# Side-chain replacements in a minibinder against a GNAT family N-acetyltransferase

The target is a GNAT family N-acetyltransferase from Gammaproteobacteria.

Target sequence: MTQPNEQTATPLANGLFCVRRAVVADAPRLPAVERSAARAFLNVPGLEWLADSPVQPVQRIGELIEGGNAWVAASGRGDILGFLVAERRGDGLHIWEVSVMQAQQGKGIGRQLIAAAVCAAREQRLARVTLTTFSDVPWNRPFYERLGFVCQPERESAAWLRGIVEQERAQGLTQRCIMALAIGR

Starting binder sequence: GLSPAQIRRRARRIARFAQETGWLPRAESEEEAEIFTEELASALRFALGLAERRGYLRELEELLQRDTSEFEDAAELMERIQRIPDGRR

In silico complex, binder last:
């Protein structure tokens, strides 16, 4: 899935949101967040079609939340501003989706969600956090690089990661790359 | 137990309640409203499956069949759903 536009990674000094573990009751609200986040691609010439791409099915979101590696960014009123769903795979934590409401992008919410996932991976003593993203979208790869993720050559990646990229290509997602963040002791 | 048709009917009512009380965004078209209903129905089916595996299916089914007017807003309903395992009710 495409990533939200988080070009300015500096969090705003506003205490109007917090990141917490997602619960199953959050699940029906997350598709709308993902649809909103995808509208950022309307501003990327040649990639406008991504704004209408299918979102994660609610059944899958529920499974990922039940697995315990999912987070939401919630306002003081309880509105969901963004979410991240991940899953333990191999020796790491694989991020399947991170989405931030379009109107809430550029405020550091995506960075805070990823920080929560990285913290959880460290607490679980996992070796890395992994994701796939567009290598040629200006706001995808550079955003993760600023957070410490490094592109991995596909041929040096685990078979399950290569399988994810193969499926993404079969769905029409071109120019995918695998990125990883090594978890230090 | 709740049939697939009953779950969908409940999902439609709850989705409307959620939109009316601000828990879900307001649908901008009939098509979007139906998408919200389908997504909520899928979430309810997931929650019912989880409740069955963990032994509180009857409690969840009873809660889902209550009239939405019994709740202040959709947030209260969702909090009740989330708390069933904690209370063992």
């Amino acid at each position: 899935m495409t990533q939200p536009n988080e070009q300015t990674a500096t969090p705003l000094a506003n205490g109007l949101f917090c990141v917490r573990r997602a619960v199953v009751a959050d699940a029906p609200r997350l598709p709308a967040v993902e649809r909103s986040a995808a509208r950022a691609f309307l501003n990327v010439p040649g990639l406008e079609w991504l704004a209408d791409s299918p979102v994660q099915p609610v059944q899958r979101i529920g499974e990922l939340i039940e697995g315990g590696n999912a987070w939401v960014a919630a306002s003081g009123r309880g509105d969901i501003l963004g979410f991240l769903v991940a899953e333990r795979r191999g020796d790491g934590l694989h991020i399947w989706e991170v989405s931030v409401m379009q109107a809430q992008q550029g405020k550091g919410i995506g960075r805070q969600l990823i920080a929560a996932a990285v913290c959880a991976a460290r607490e679980q003593r996992l070796a890395r956090v992994t994701l796939t993203t567009f290598s040629d979208v200006p706001w995808n790869r550079p955003f993760y690089e600023r957070l410490g993720f490094v592109c991995q050559p596909e041929r040096e990646s685990a078979a399950w990661l290569r399988g994810i990229v193969e499926q993404e290509r079969a769905q029409g997602l071109t120019q995918r790359c695998i990125m990883a963040l090594a978890i230090g002791r | 137990g709740l049939s697939p048709a009953q779950i969908r009917r409940r999902a439609r009512r709850i989705a409307r309640f959620a939109q009316e009380t601000g828990w879900l965004p307001r649908a901008e078209s009939e098509e979007e409203a139906e998408i919200f209903t389908e997504e909520l129905a899928s979430a309810l089916r997931f929650a019912l499956g989880l409740a069955e595996r963990r032994g509180y299916l009857r409690e969840l089914e009873e809660l889902l069949q209550r009239d939405t007017s019994e709740f202040e807003d959709a947030a209260e309903l969702m909090e009740r759903i989330q708390r069933i395992p904690d209370g063992r009710r």

All structures here are computed, as is every gain, loss or retention of binding; nothing is measured.

## 1. F46->E and R54->H

Making F46->E and R54->H in binder helix 2 is predicted to impair binding severely. In the starting design, the F46 ring lies against target V24, G62, E63 and E66, while binder R54 forms a salt bridge with that same E66. The mutant cannot be placed reliably on the target. Glutamate probably suits this acidic patch poorly, and a mostly neutral histidine is a weak substitute for arginine, but their effects cannot be separated. Neither is kept.

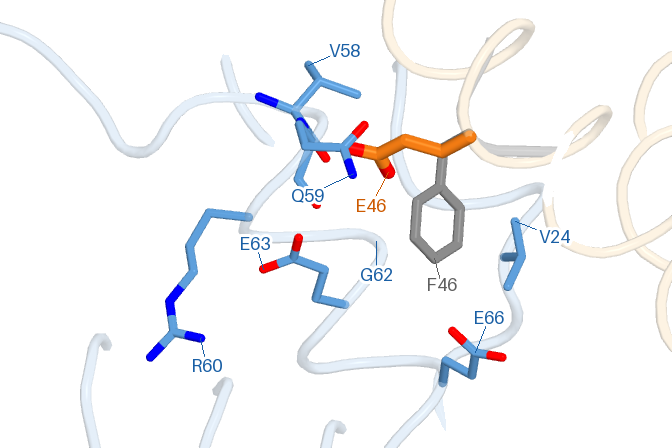
F46->E overlaid on the earlier pose near target V24, G62, E63 and E66, with the old side chain gray, the new one orange and target residues blue. The close-ups each come from a single predicted structure, whose polar contacts are dashed; a bond that most other predictions lack is treated as absent in the text.

## 2. W23->Q

With W23->Q, in a binder loop, predicted affinity falls sharply. Tryptophan rests against target P28 and R29, whereas the glutamine mutant has no dependable bound model. A broad aromatic face suits both a proline ring and an arginine side chain, so its loss is a likely cause. W23 stays.

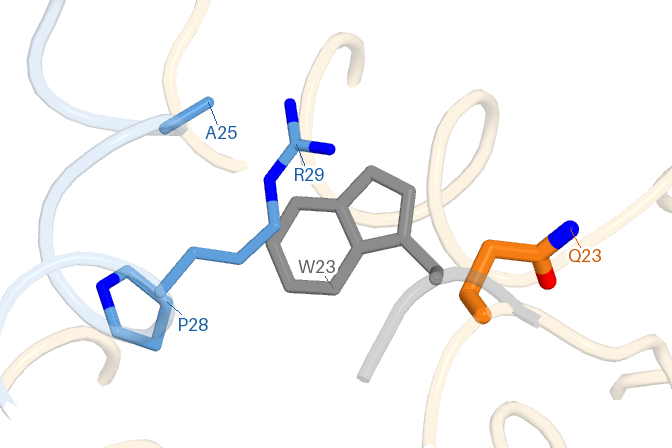
W23->Q overlaid on the earlier pose, beside target A25, P28 and R29.

## 3. W23->F and E39->N

Pairing W23->F in the loop with E39->N in helix 2 has a strongly negative predicted effect. Binder E39 normally contacts target P31 and V58 and forms a salt bridge with target R35. Asparagine lacks the charge for that bridge, and phenylalanine offers target P28 and R29 a smaller ring. Either could matter, and the mutant's own contacts are uncertain. Both are dropped.

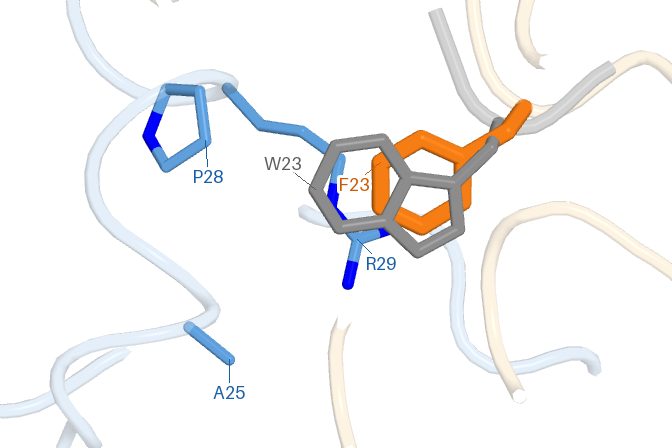
W23->F superimposed on the earlier pose, with target A25, P28 and R29.

## 4. M78->L and Q82->N

Predicted affinity is much lower with M78->L and Q82->N, both in helix 4. Binder M78 only grazes target A25, while binder Q82 sits against target V23. Asparagine keeps the amide but is one carbon shorter, so it may fail to reach. With no trustworthy placement and a second replacement present, that remains a guess. The starting design is retained.

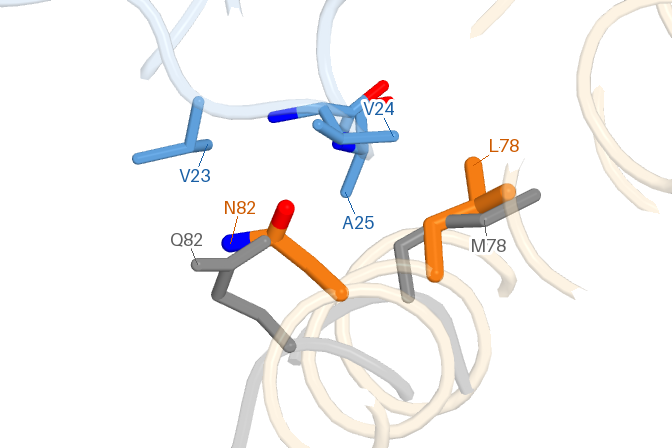
Q82->N and M78->L overlaid on the earlier pose, near target V23, V24 and A25.

## 5. F36->V and R53->I

The helix 2 replacements F36->V and R53->I are predicted to impair binding greatly. Binder F36 has only marginal contact with target R35, and binder R53 forms a salt bridge with target E66. Isoleucine cannot make that bridge, and both new residues are beta-branched, a shape that helices tend to disfavor. The mutant's position on the target is unresolved, so the contacts do not establish a cause. The pair is discarded.

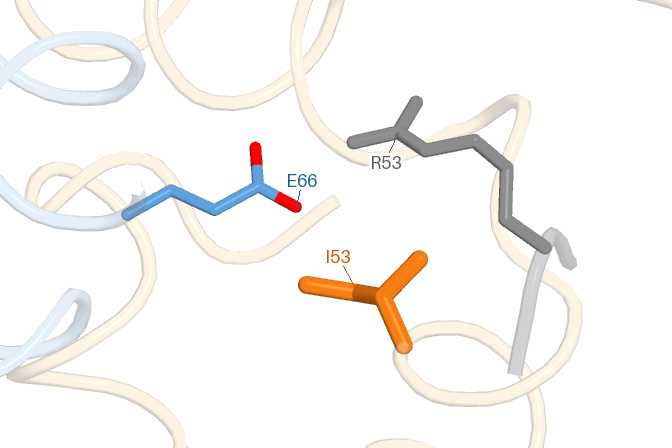
R53->I superimposed on the earlier pose, next to target E66.

## 6. W23->E and F46->N

When W23->E in the loop accompanies F46->N in helix 2, predicted affinity falls steeply. The binder gives up the ring covering target P28 and R29 and the ring beside target V24 and G62, and no reliable complex emerges. Smaller polar groups probably cannot supply that packing, in line with mutant 2. The starting sequence remains the best design so far.

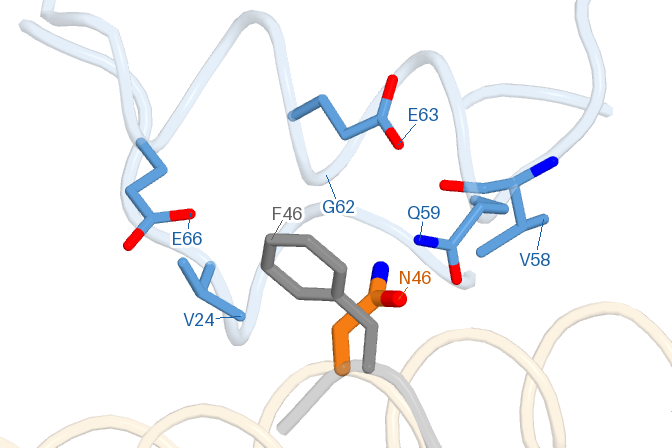
F46->N overlaid on the earlier pose, among target V24, G62, E63 and E66.

## 7. A43->F

The replacement A43->F in helix 2 is predicted to improve binding greatly. Alanine reaches only target P28, whereas phenylalanine also meets target V24 and A25. Elsewhere, binder Q82 gains a hydrogen bond to the backbone of target V24.

The ring appears to cover a nonpolar surface that a methyl group leaves open, and it may help seat helix 4 as well. Because it is the only replacement, the gain belongs to F43. This mutant becomes the best design so far.

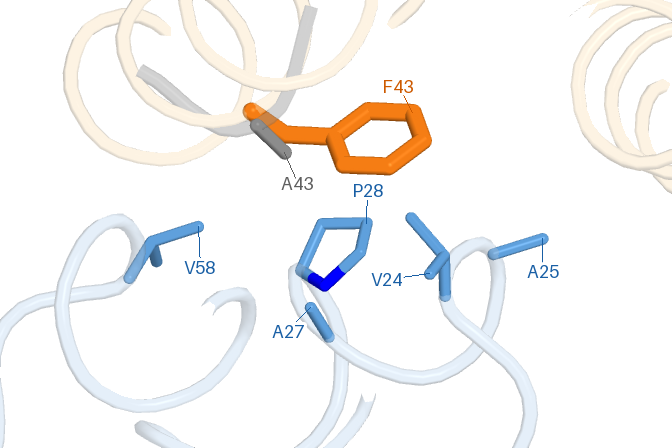
A43->F with target V24, A25, A27, P28 and V58.

## 8. S42->I and F43->M

For S42->I and F43->M, neighbors in helix 2, predicted affinity is far lower than for the best design so far. Isoleucine keeps serine's contact with target V58 and adds target Q59, which binder F46 now also reaches. Methionine meets the same target residues as phenylalanine.

The losses lie elsewhere. Binder E39 parts from target P31 and R35, and the salt bridge from binder R54 to target E66 disappears. Extra bulk at 42 or a flexible chain at 43 may shift how the helix sits, even though local contacts survive. S42 and F43 stay.

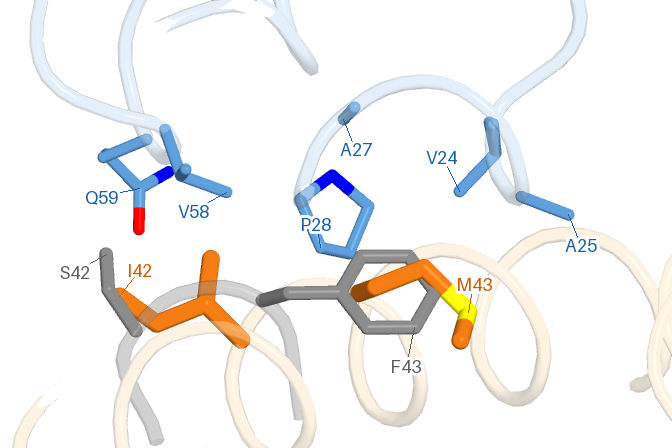
F43->M and S42->I with target V24, A25, P28, V58 and Q59.

## 9. I35->H and E39->R

The predicted effect of I35->H with E39->R, both in helix 2, is strongly negative. Binder I35 merely brushes target R35, while binder E39 pairs with its charge. Arginine at 39 would turn that attraction into repulsion. This is a plausible explanation, although the bound arrangement is uncertain and the histidine may contribute. Neither is carried forward.

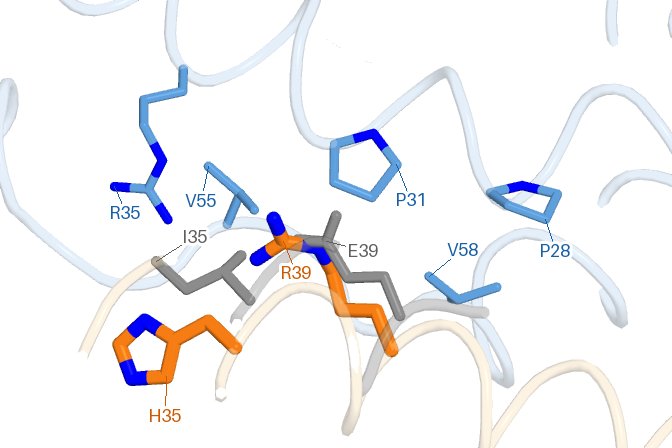
E39->R and I35->H with target P31, R35 and V58.

## 10. F43->W and M78->F

Combining F43->W in helix 2 with M78->F in helix 4 leaves predicted affinity about the same. Tryptophan lies against target V24, P28 and V58 and hydrogen-bonds to the V24 backbone, while binder Q82 loses its own bond to that backbone. Binder F78 makes fuller contact with target A25 and P28 than methionine does. Gains and losses may cancel, and the site seems able to hold another aromatic ring, at least in this pairing. F43 and M78 are retained.

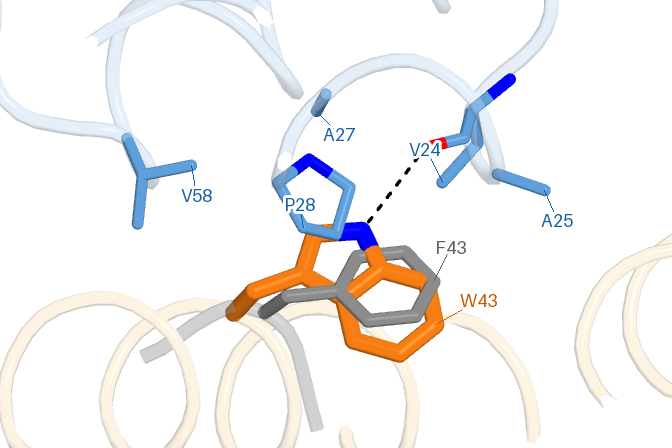
F43->W with target V24, A25, A27, P28 and V58.

## 11. F36->V and P85->L

With F36->V in helix 2 and P85->L in helix 4, predicted affinity rises. Binder position 36 only skims target R35, before and after. Proline at 85 has no consistent target contact, but leucine reaches target V24.

Leucine may extend the nonpolar packing, and it generally suits a helix better than proline. No mutant tests it alone, however, so the credit goes to the pair. Both join F43 in the best design so far.

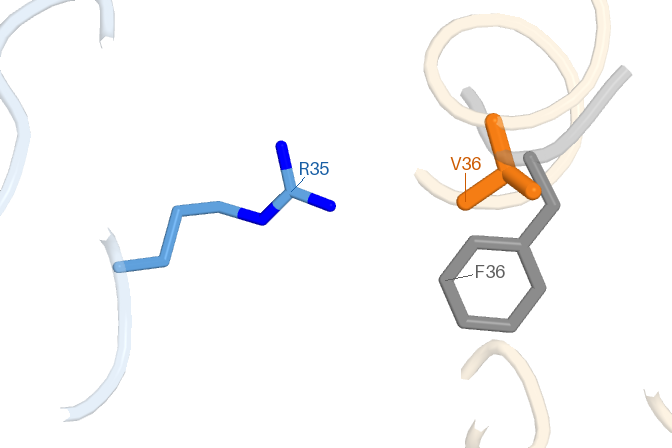
F36->V beside target R35.

## 12. S42->A

Predicted binding is essentially unchanged by S42->A in helix 2. In the current design, serine makes glancing contact with target V58 and Q59, and alanine keeps only a light touch on V58. The hydroxyl therefore seems to contribute little, and either small residue fits. S42 is kept.

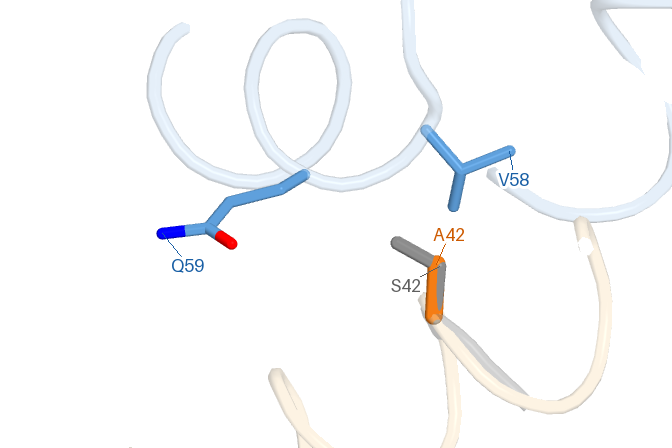
S42->A beside target V58 and Q59.

## 13. F43->L and Q82->F

Together, F43->L in helix 2 and Q82->F in helix 4 are predicted to impair binding severely. Leucine contacts target A27, P28 and V58, giving up the ring's contacts with target V24 and A25. Phenylalanine at 82 still meets target V23, but it cannot reproduce the hydrogen bonds that glutamine now makes to the backbone of target V24 and A25. The salt bridge from binder R53 to target E66 also goes. Both replacements probably loosen the hold on the same short stretch of target, and neither is adopted.

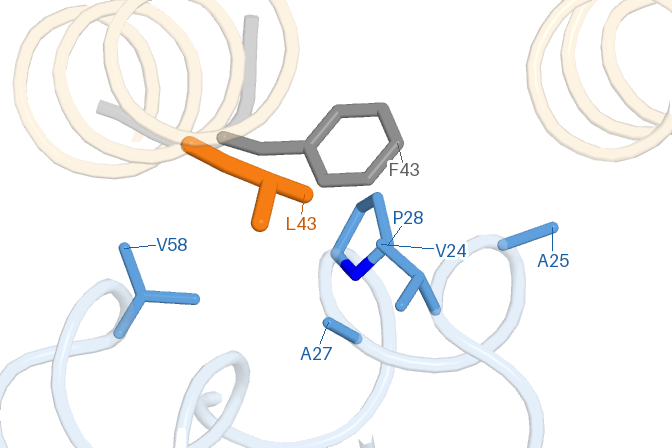
F43->L with target V24, A25, A27, P28 and V58.

## 14. R53->N

The predicted effect of R53->N in helix 2 is roughly neutral. Arginine's salt bridge with target E66 is lost, and asparagine finds no lasting partner. The bridge appears dispensable here, perhaps because binder R54 can also pair with E66. This cautions against blaming mutant 5 on the lost charge alone, though that mutant has a different parent. R53 stays.

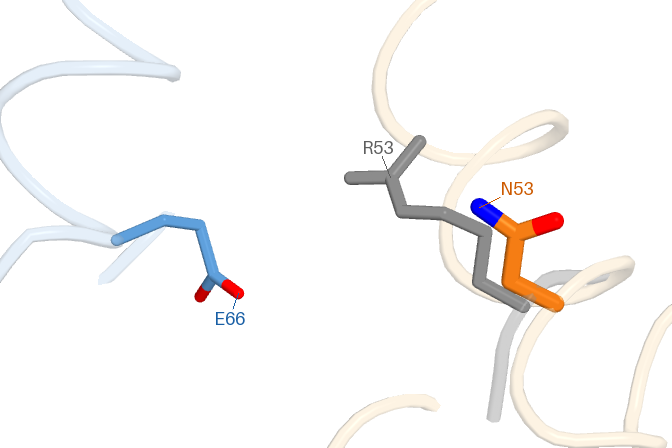
R53->N beside target E66.

## 15. W23->Y

With W23->Y in the loop, predicted affinity holds about steady. Tyrosine gives up contact with target P28 but stays against target R29 and hydrogen-bonds to it, while binder M78 settles against P28. Compared with glutamine in mutant 2, this suggests that an aromatic ring matters at 23, with some freedom in its type. W23 is retained.

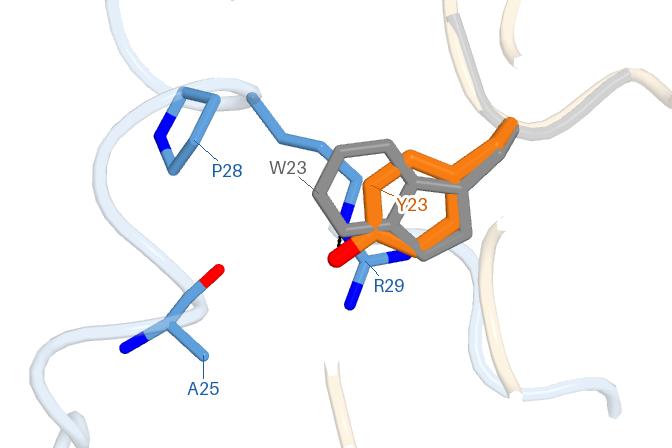
W23->Y with target A25, P28 and R29.

## The resulting design

The best design overall is mutant 11, which carries F36->V, A43->F and P85->L. Its predicted affinity is much higher than that of the start, and its interface is modelled with confidence.

Final binder sequence: GLSPAQIRRRARRIARFAQETGWLPRAESEEEAEIVTEELASFLRFALGLAERRGYLRELEELLQRDTSEFEDAAELMERIQRILDGRR

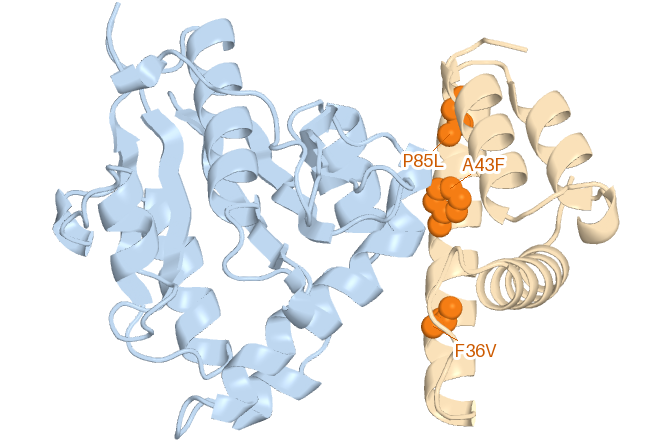
The whole final complex, with the target pale blue, the binder pale orange and side chains that differ from the start as orange spheres.

## What this target wants from a binder

The predictions favor nonpolar cover over target V24, A25 and P28. The clearest evidence is for phenylalanine at binder position 43, with tryptophan comparable when paired with F78. Binder F46, L50 and L85 add packing around target V24, although the benefit of L85 is seen only together with V36. At binder position 23, tryptophan or tyrosine is favored against target R29.

The favored polar residues are binder Q82, which hydrogen-bonds to the target backbone at V24 and A25, binder E39 opposite target R35, and binder R54 opposite target E66. Support for these, as for F46, comes from paired replacements and is less certain. Binder position 53 tolerates asparagine, and position 42 accepts serine or alanine.

The predictions disfavor exchanging the binder's rings at 23 or 46 for smaller polar side chains, and leaving alanine at 43. Paired replacements also warn against removing or reversing the charge at 39, shortening or removing the amide side chain at 82, placing methionine or leucine at 43, and placing isoleucine at 42 or 53.